A lysine in a helix of the target sits at the centre of this binding site, with aromatic side chains from both antibody chains gathered around it and an aspartate paired with its charge. The target is a LysM domain-containing protein from Asteraceae, possibly just one domain of it, and the binder is an antibody Fv. None of these binders has been made or tested, so every structure and every effect on binding is a prediction.

Target: MTTIEGRTVSLDFTIPVPFCSSVVGVKSGDTCFGIAQKFKMSSEFFDIINPNLNCNKLFIGEWICVDGL

Starting design: VH: QVQLVQSGAEVKKPGASVKVSCKASGYSGRPAAIHWVRQAPGQGLEWMGETVLKVPFSTYNEKFKGKATMTRDTSTSTAYMELSSLRSEDTAVYYCTIGFFGSFDENYWGQGTLVTVSS VL: DIVMTQTPLSLSVTPGQPASISCRSSQSLLYSDGDNFLEWYLQKPGQSPKLLIYKASNRASGVPDRFSGSGSGTGFTLKISRVEAEDVGVYYCFQWYGSDNTFGGGTKLEIK

The two are predicted to dock like this:
């Protein structure tokens, strides 16, 4: 149980916590969709293993998870 | 060796459902999806969609949304595809193939499952 | 959907002679890293499809060197330098650039 702003917040332990076992660095011209397709993974799975990624603001060298869970 | 074994042939009447299985073995739990590919008699191949083996996520070709439901059982490493509201044009061989994420040269397919829909 | 158009629909080849199969896509399959998201498959009679070529030009493991792929963007070619009887079947190109993956219509290869 975690408290934020004086309120108790419970973590939902039924939701898997993603982890990453392999990363690549963003290169010029990359998009999230393109990287997912390059590695033959669904966009849904890509999003699950990259939960904090902002696909509208990718920067070169940014680490993107390409294998997890 | 990686091996995909599919359930046997099915004969169904229009309006029924069918569930085809695809059991994967020998892949050591590598991150992968099972893809489903259809081939109607005398016709080419059509990609239908995929399901991830480790988590319950499936992606469908728009043509088959609402017709096909793709699931899996992680404990048995088995993917399933259910076809609903069968019509005669659903008569086809249905293949499964495994795609390992980040791998490009691996070639593993199931033997195919014939589904025949007849009055 | 990305439409994949194969030509010819069929060809009949004398053993030992070359064969060439074309595949055109309705959109470029070339990714920014220089890879084309294009594969070639062979389905021999009564068998499941088998991968021949990945990323337009790379032979899959165990594929004889008489098979080669070339092309980029929207135009791709599969060549067999010397056709053998075991090469009989239907050849498919396949793209995985778009969100809905698609096969070409197939090209049947027969021995004359």
């Amino acid at each position: 149980m975690t408290t934020i702003e004086g309120r108790t917040v419970s973590l939902d332990f039924t939701i898997p916590v993603p982890f990453c076992s392999s990363v690549v660095g963003v290169k010029s011209g990359d998009t999230c969709f393109g990287i997912a397709q390059k590695f033959k993974m669904s966009s849904e799975f890509f999003d699950i293993i990259n939960p904090n990624l902002n696909c509208n603001k990718l920067f070169i060298g940014e680490w993107i998870c390409v294998d997890g869970l | 060796q990686v091996q995909l074994v599919q359930s046997g042939a099915e004969v169904k009447k229009p309006g029924a459902s069918v569930k085809v299985s695809c059991k994967a073995s020998g892949y050591s739990g590598r991150p992968a999806a099972i893809h489903w590919v259809r081939q109607a008699p005398g016709q080419g191949l059509e990609w239908m969609g995929e399901t991830v083996l480790k988590v319950p996520f499936s992606t469908y070709n728009e043509k088959f949304k609402g017709k096909a439901t793709m699931t899996r059982d992680t404990s048995t490493s088995t993917a399933y595809m259910e076809l609903s509201s069968l019509r005669s044009e659903d008569t086809a061989v249905y293949y499964c193939t495994i795609g390992f994420f980040g791998s490009f040269d691996e070639n593993y397919w199931g033997q195919g499952t014939l589904v025949t829909v007849s009055s | 959907d990305i439409v994949m158009t194969q030509t010819p629909l069929s060809l009949s080849v004398t053993p030992g002679q070359p064969a060439s199969i074309s595949c055109r896509s309705s959109q470029s399959l070339l990714y920014s890293d220089g890879d084309n998201f294009l594969e070639w498959y062979l389905q021999k009679p009564g068998q499941s499809p088998k991968l021949l070529i990945y990323k337009a030009s790379n032979r899959a493991s165990g594929v004889p060197d008489r098979f080669s792929g070339s092309g980029s963007g929207t135009g791709f070619t599969l060549k067999i330098s010397r056709v053998e009887a075991e090469d009989v079947g239907v050849y498919y190109c396949f793209q995985w650039y778009g969100s809905d993956n698609t096969f070409g219509g197939g090209t049947k290869l027969e021995i004359k």

Residues are numbered sequentially along each chain, not by an antibody scheme. The central lysine is the target's Lys38. The light chain mainly covers the target from Gly29 to Lys40, while the heavy chain extends from Lys38 to Ile48. Each mutant is compared with its parent, the best design up to that point.

In terms of binding, is the light-chain F37L mutant an improvement or a regression over the parent?

Result: A predicted regression. In the parent, this CDR-L1 phenylalanine rests against the target's Gln37 and Lys38. The mutant cannot be placed on the target with confidence, so its contacts are unknown. Leucine is still hydrophobic, but it probably lacks the broad, flat face needed to cover those long side chains.

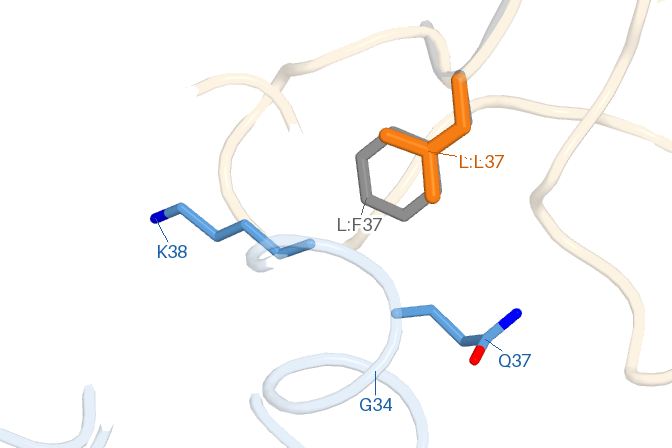
Light-chain F37L laid onto the parent's pose near the target's Gly34, Gln37 and Lys38, with the old side chain gray, the new one orange and target residues blue. Dashes in these pictures mark polar contacts in a single prediction; the description keeps to bonds found in a majority of the models.

What is the verdict on light-chain E39D: tighter, looser or the same binding?

Result: Looser, by prediction. Light-chain Glu39, in CDR-L1, forms a salt bridge with the target's Lys40, and the mutant yields no reliable pose. Aspartate keeps the negative charge but is one methylene shorter, which suggests that the charge helps only if it can reach the lysine.

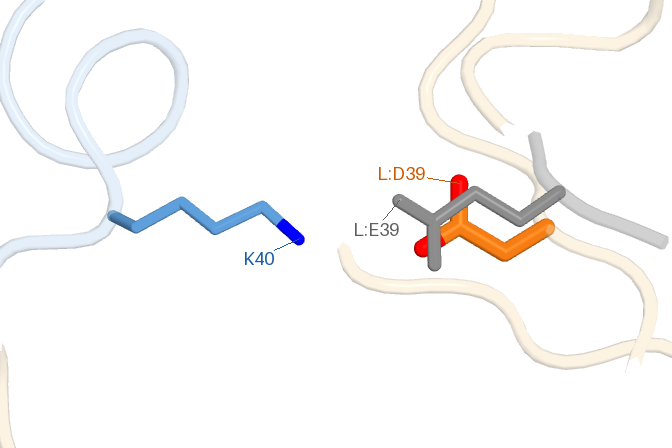
Light-chain E39D with the target's Lys40.

After the light-chain E39Y mutation, does binding to the target go down?

Result: Yes, it is predicted to go down. The parent's salt bridge to the target's Lys40 is impossible with a neutral tyrosine, and the modelled complex is again uncertain. Aspartate offers charge without length and tyrosine length without charge, so the position appears to need both.

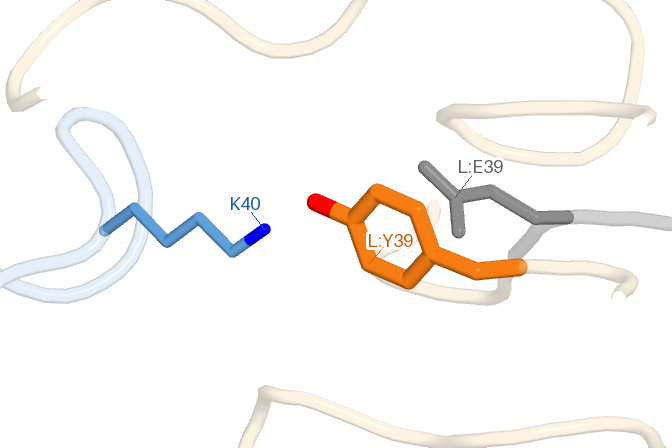
Light-chain E39Y with the target's Lys40.

Does binding get worse or better with light-chain Y31W?

Result: Worse, as modelled. In CDR-L1, Tyr31 hydrogen-bonds to the target's Asp30 and to the backbone of Thr31 and Ile35, while lying against Gly34 and Lys38. With tryptophan, no dependable binding arrangement emerges. Its ring system is wider and its NH points in a different direction from the tyrosine hydroxyl, so it probably cannot reproduce those bonds.

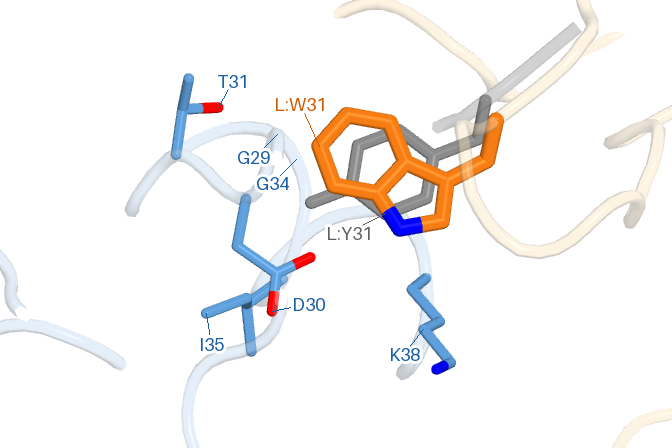
Light-chain Y31W superimposed on the parent's pose, with the target's Asp30, Thr31, Gly34, Ile35 and Lys38.

A binder must be at least as good as the parent to be kept. Does light-chain Y31F clear that bar?

Result: No, it is predicted to fall short. Phenylalanine keeps the ring that covers the target's Gly34 and Lys38 in the parent and removes only the hydroxyl, yet the pose becomes uncertain. This points to the hydroxyl's hydrogen bonds around the target's Asp30 as an important anchor.

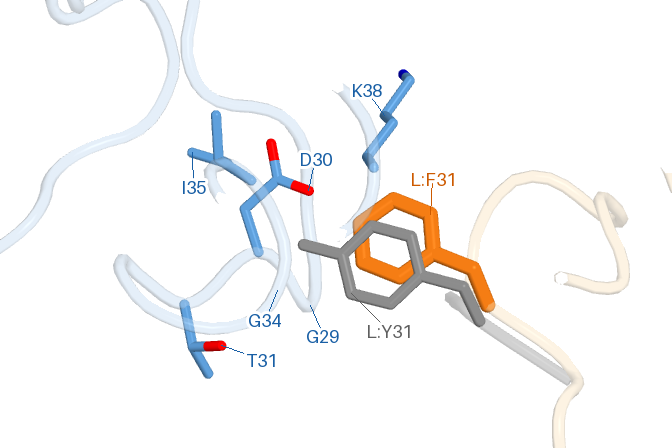
Light-chain Y31F placed on the parent's pose, with the target's Asp30, Thr31, Gly34, Ile35 and Lys38.

Is light-chain G98I favourable or unfavourable for binding?

Result: Unfavourable, in the prediction. This CDR-L3 glycine uses its backbone to hydrogen-bond with the target's Gln37, and the mutant has no trustworthy pose. Isoleucine is bulky and branched next to the backbone, so it may crowd the target or bend the loop out of the shape that this bond requires.

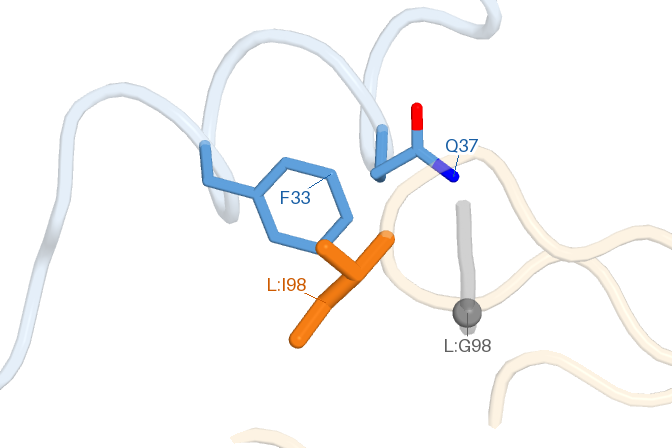
Light-chain G98I laid onto the parent's pose beside the target's Phe33 and Gln37.

Is the light-chain N101Y mutant an improvement on the parent or a regression?

Result: A regression in computed binding. Asn101 of CDR-L3 only grazes the target's Gln37, yet with tyrosine there the binder's position becomes uncertain. So faint a contact does not explain the loss, though a large ring might disturb the loop.

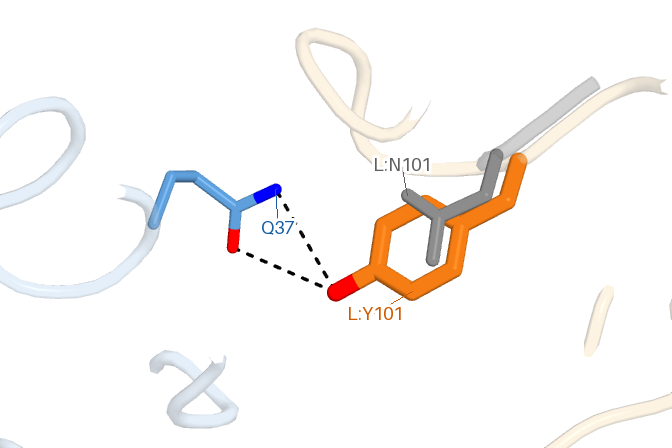
Light-chain N101Y with the target's Gln37.

Does heavy-chain F104E make binding tighter, make it looser or leave it the same?

Result: Looser, according to the prediction. Phe104 of CDR-H3 leans on the target's Lys38. Glutamate could in principle pair with a lysine, but no convincing complex is found. A lysine has a long hydrocarbon stem as well as a charged tip, and light-chain Asp33 already pairs with this one's tip. Covering the stem is probably worth more than adding another acid.

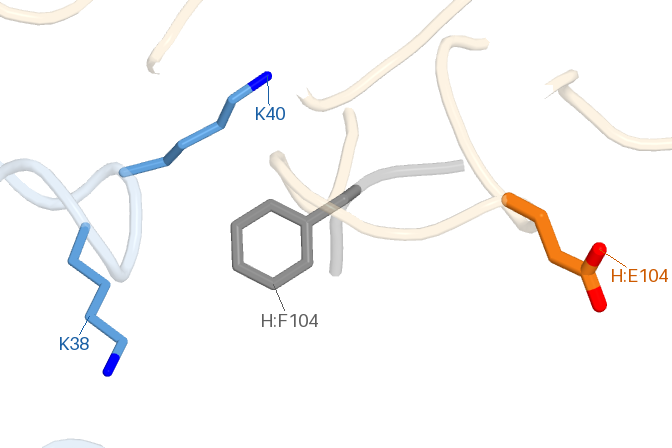
Heavy-chain F104E overlaid on the parent's pose, with the target's Lys38 and Lys40.

Does binding go down after the heavy-chain F101I mutation?

Result: No, it is predicted to go up. At this CDR-H3 position, isoleucine touches the same hydrophobic target residues as phenylalanine, Met41 and Phe45, and heavy-chain Phe104 gains contact with the target's Lys40. The smaller side chain may let the loop settle more snugly. This mutant becomes the parent.

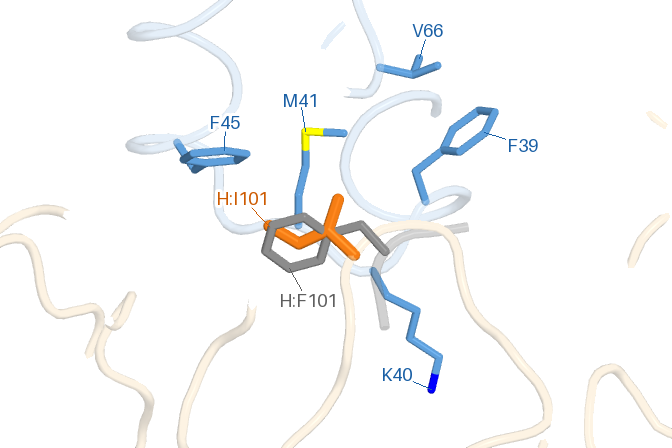
Heavy-chain F101I among the target's Phe39, Lys40, Met41, Phe45 and Val66.

With light-chain Y31K, is binding better or worse?

Result: Far worse, by prediction. In the current parent, light-chain Tyr31 hydrogen-bonds to the target's Asp30 and Ile35 backbone and covers Gly34 and Lys38. The mutant has no credible pose. Lysine might seem a good partner for the target's Asp30, but it gives up the rigid ring and would bring a positive charge close to the target's Lys38, both plausible costs.

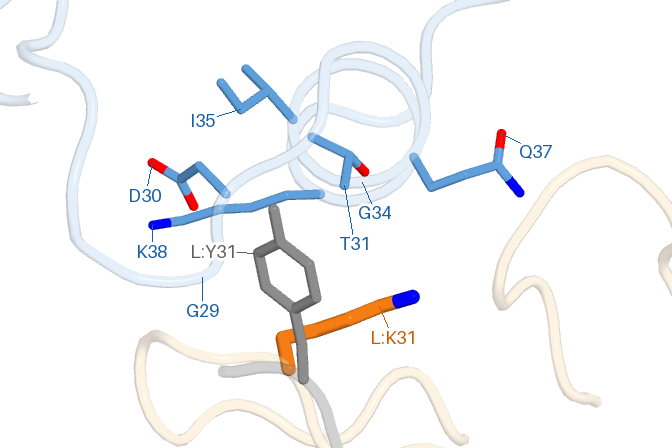
Light-chain Y31K laid onto the parent's pose, with target residues including Asp30, Gly34, Ile35 and Lys38.

Is the light-chain W96Y mutant at least as good as the parent?

Result: Yes, and it is predicted to surpass it. In the current parent, Trp96 of CDR-L3 makes a backbone hydrogen bond to the target's Gln37 and presses against Lys40. Tyrosine keeps both interactions and also packs against Gln37. The narrower ring seems to fit these long side chains better while still offering an aromatic face. The mutation is carried forward.

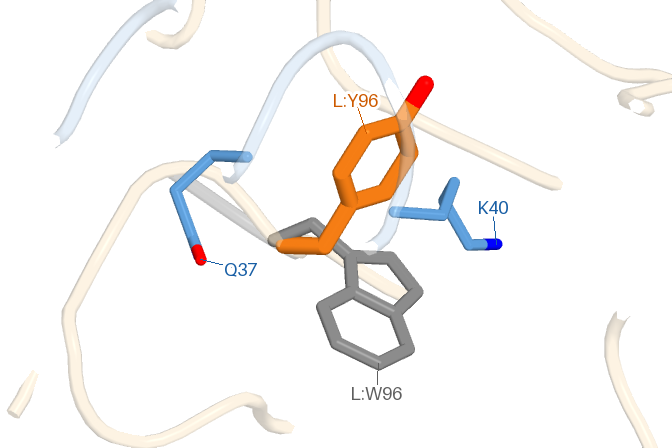
Light-chain W96Y with the target's Gln37 and Lys40.

Is heavy-chain P31N favourable for binding, or unfavourable?

Result: Strongly favourable, as computed. Proline at this CDR-H1 position touches the target's Phe45, but its side chain cannot form hydrogen bonds. Asparagine preserves that contact and hydrogen-bonds to the target's Asp67 and Gly68 backbone, while heavy-chain Ile101 now touches Asp67 too. The gain probably comes from engaging the target's C-terminal strand without giving up the hydrophobic patch. This mutant is the new parent.

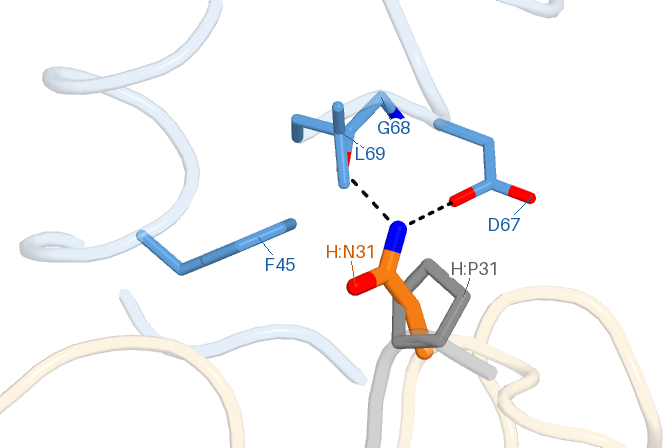
Heavy-chain P31N with the target's Phe45, Asp67, Gly68 and Leu69.

Compared with the parent, is heavy-chain E50P an improvement or a regression?

Result: A modelled regression. Glu50, at the start of CDR-H2, just brushes the target's Ser42, and proline makes no lasting contact with the target. Heavy-chain Phe104 picks up a contact with the target's Phe39, so the contacts alone do not account for the decline. Proline has no backbone NH and may strain the strand that supports the loop.

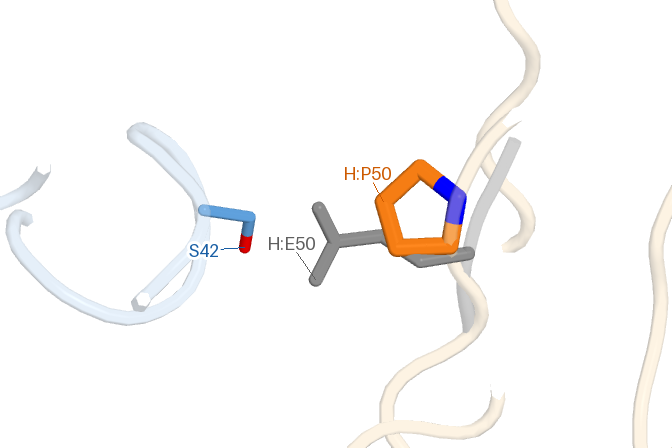
Heavy-chain E50P with the target's Ser42.

What is the verdict on heavy-chain G99V: tighter, looser or unchanged?

Result: Tighter, in the prediction. This CDR-H3 glycine has no consistent contact with the target, whereas valine reaches Lys40. It likely fills a gap along the lysine's stem, and the salt bridge from light-chain Glu39 survives. The mutation joins the parent.

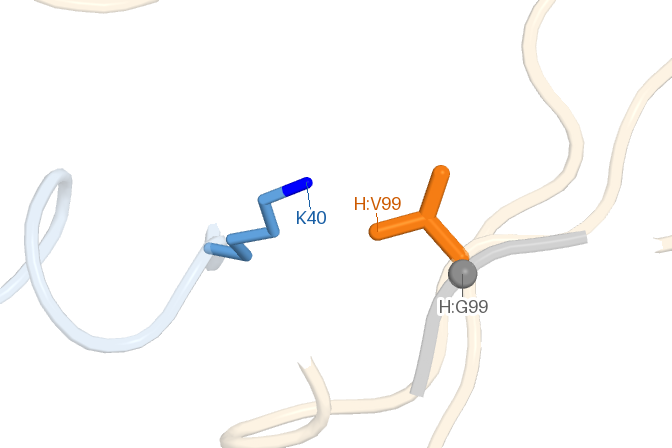
Heavy-chain G99V with the target's Lys40.

After the light-chain Y31L mutation, does binding go down?

Result: Yes, it is predicted to fall sharply. Leucine still touches the target's Gly34 and Lys38 and adds Phe33, but the tyrosine's hydrogen bonds to Asp30 and to the backbone of Thr31 and Ile35 disappear. The effect spreads: light-chain Ser32 loses its packing against the target's Gly29, light-chain Tyr96 loses its packing against Gln37, and light-chain Tyr97 replaces Ser99 against the target's Phe33. Together with the tryptophan, phenylalanine and lysine mutants, this suggests that the position needs a ring and a well-placed hydroxyl together.

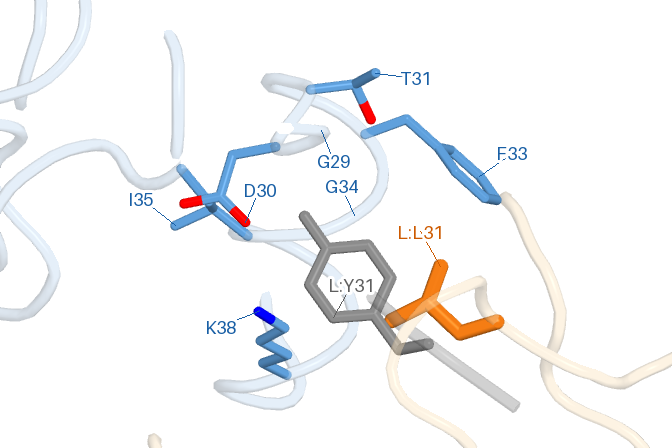
Light-chain Y31L with target residues including Asp30, Thr31, Phe33, Gly34, Ile35 and Lys38.

The best design overall carries heavy-chain P31N, G99V and F101I and light-chain W96Y. It is predicted to bind far better than the starting design, and its interface is modelled with confidence.

Final design: VH: QVQLVQSGAEVKKPGASVKVSCKASGYSGRNAAIHWVRQAPGQGLEWMGETVLKVPFSTYNEKFKGKATMTRDTSTSTAYMELSSLRSEDTAVYYCTIVFIGSFDENYWGQGTLVTVSS VL: DIVMTQTPLSLSVTPGQPASISCRSSQSLLYSDGDNFLEWYLQKPGQSPKLLIYKASNRASGVPDRFSGSGSGTGFTLKISRVEAEDVGVYYCFQYYGSDNTFGGGTKLEIK

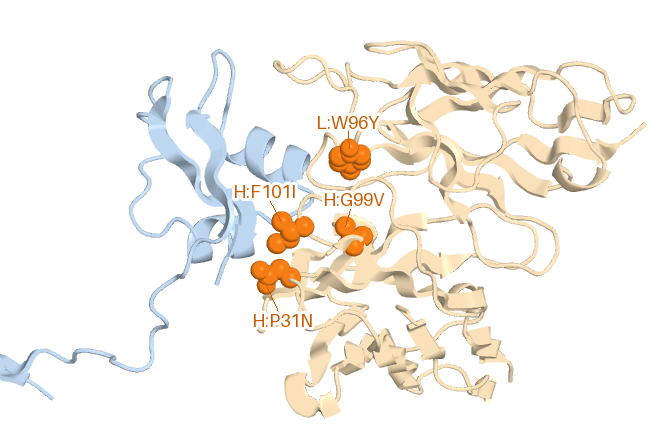
The whole final complex, with the target pale blue, the binder pale orange and the side chains that differ from the start as orange spheres.

Against this target, the predictions favour covering the stems of Lys38 and Lys40 while pairing their charges. The target's Lys38 takes aromatic rings at light-chain 37 and heavy-chain 104, with light-chain Asp33 as its acid. Its Lys40 takes a full-length glutamate at light-chain 39, a tyrosine at light-chain 96 and a valine at heavy-chain 99. Precise hydrogen bonds hold the site as well, from light-chain Tyr31 to the target's Asp30 region, from the CDR-L3 backbone to Gln37, and from heavy-chain Asn31 to Asp67 and Gly68. The target's hydrophobic Met41 and Phe45 favour isoleucine over phenylalanine at heavy-chain 101.

The predictions argue against replacing light-chain Tyr31, shortening or neutralising light-chain Glu39, and trading the rings beside the target's Lys38 for leucine or glutamate. They also disfavour bulky side chains at light-chain 98 and 101 and proline at heavy-chain 50.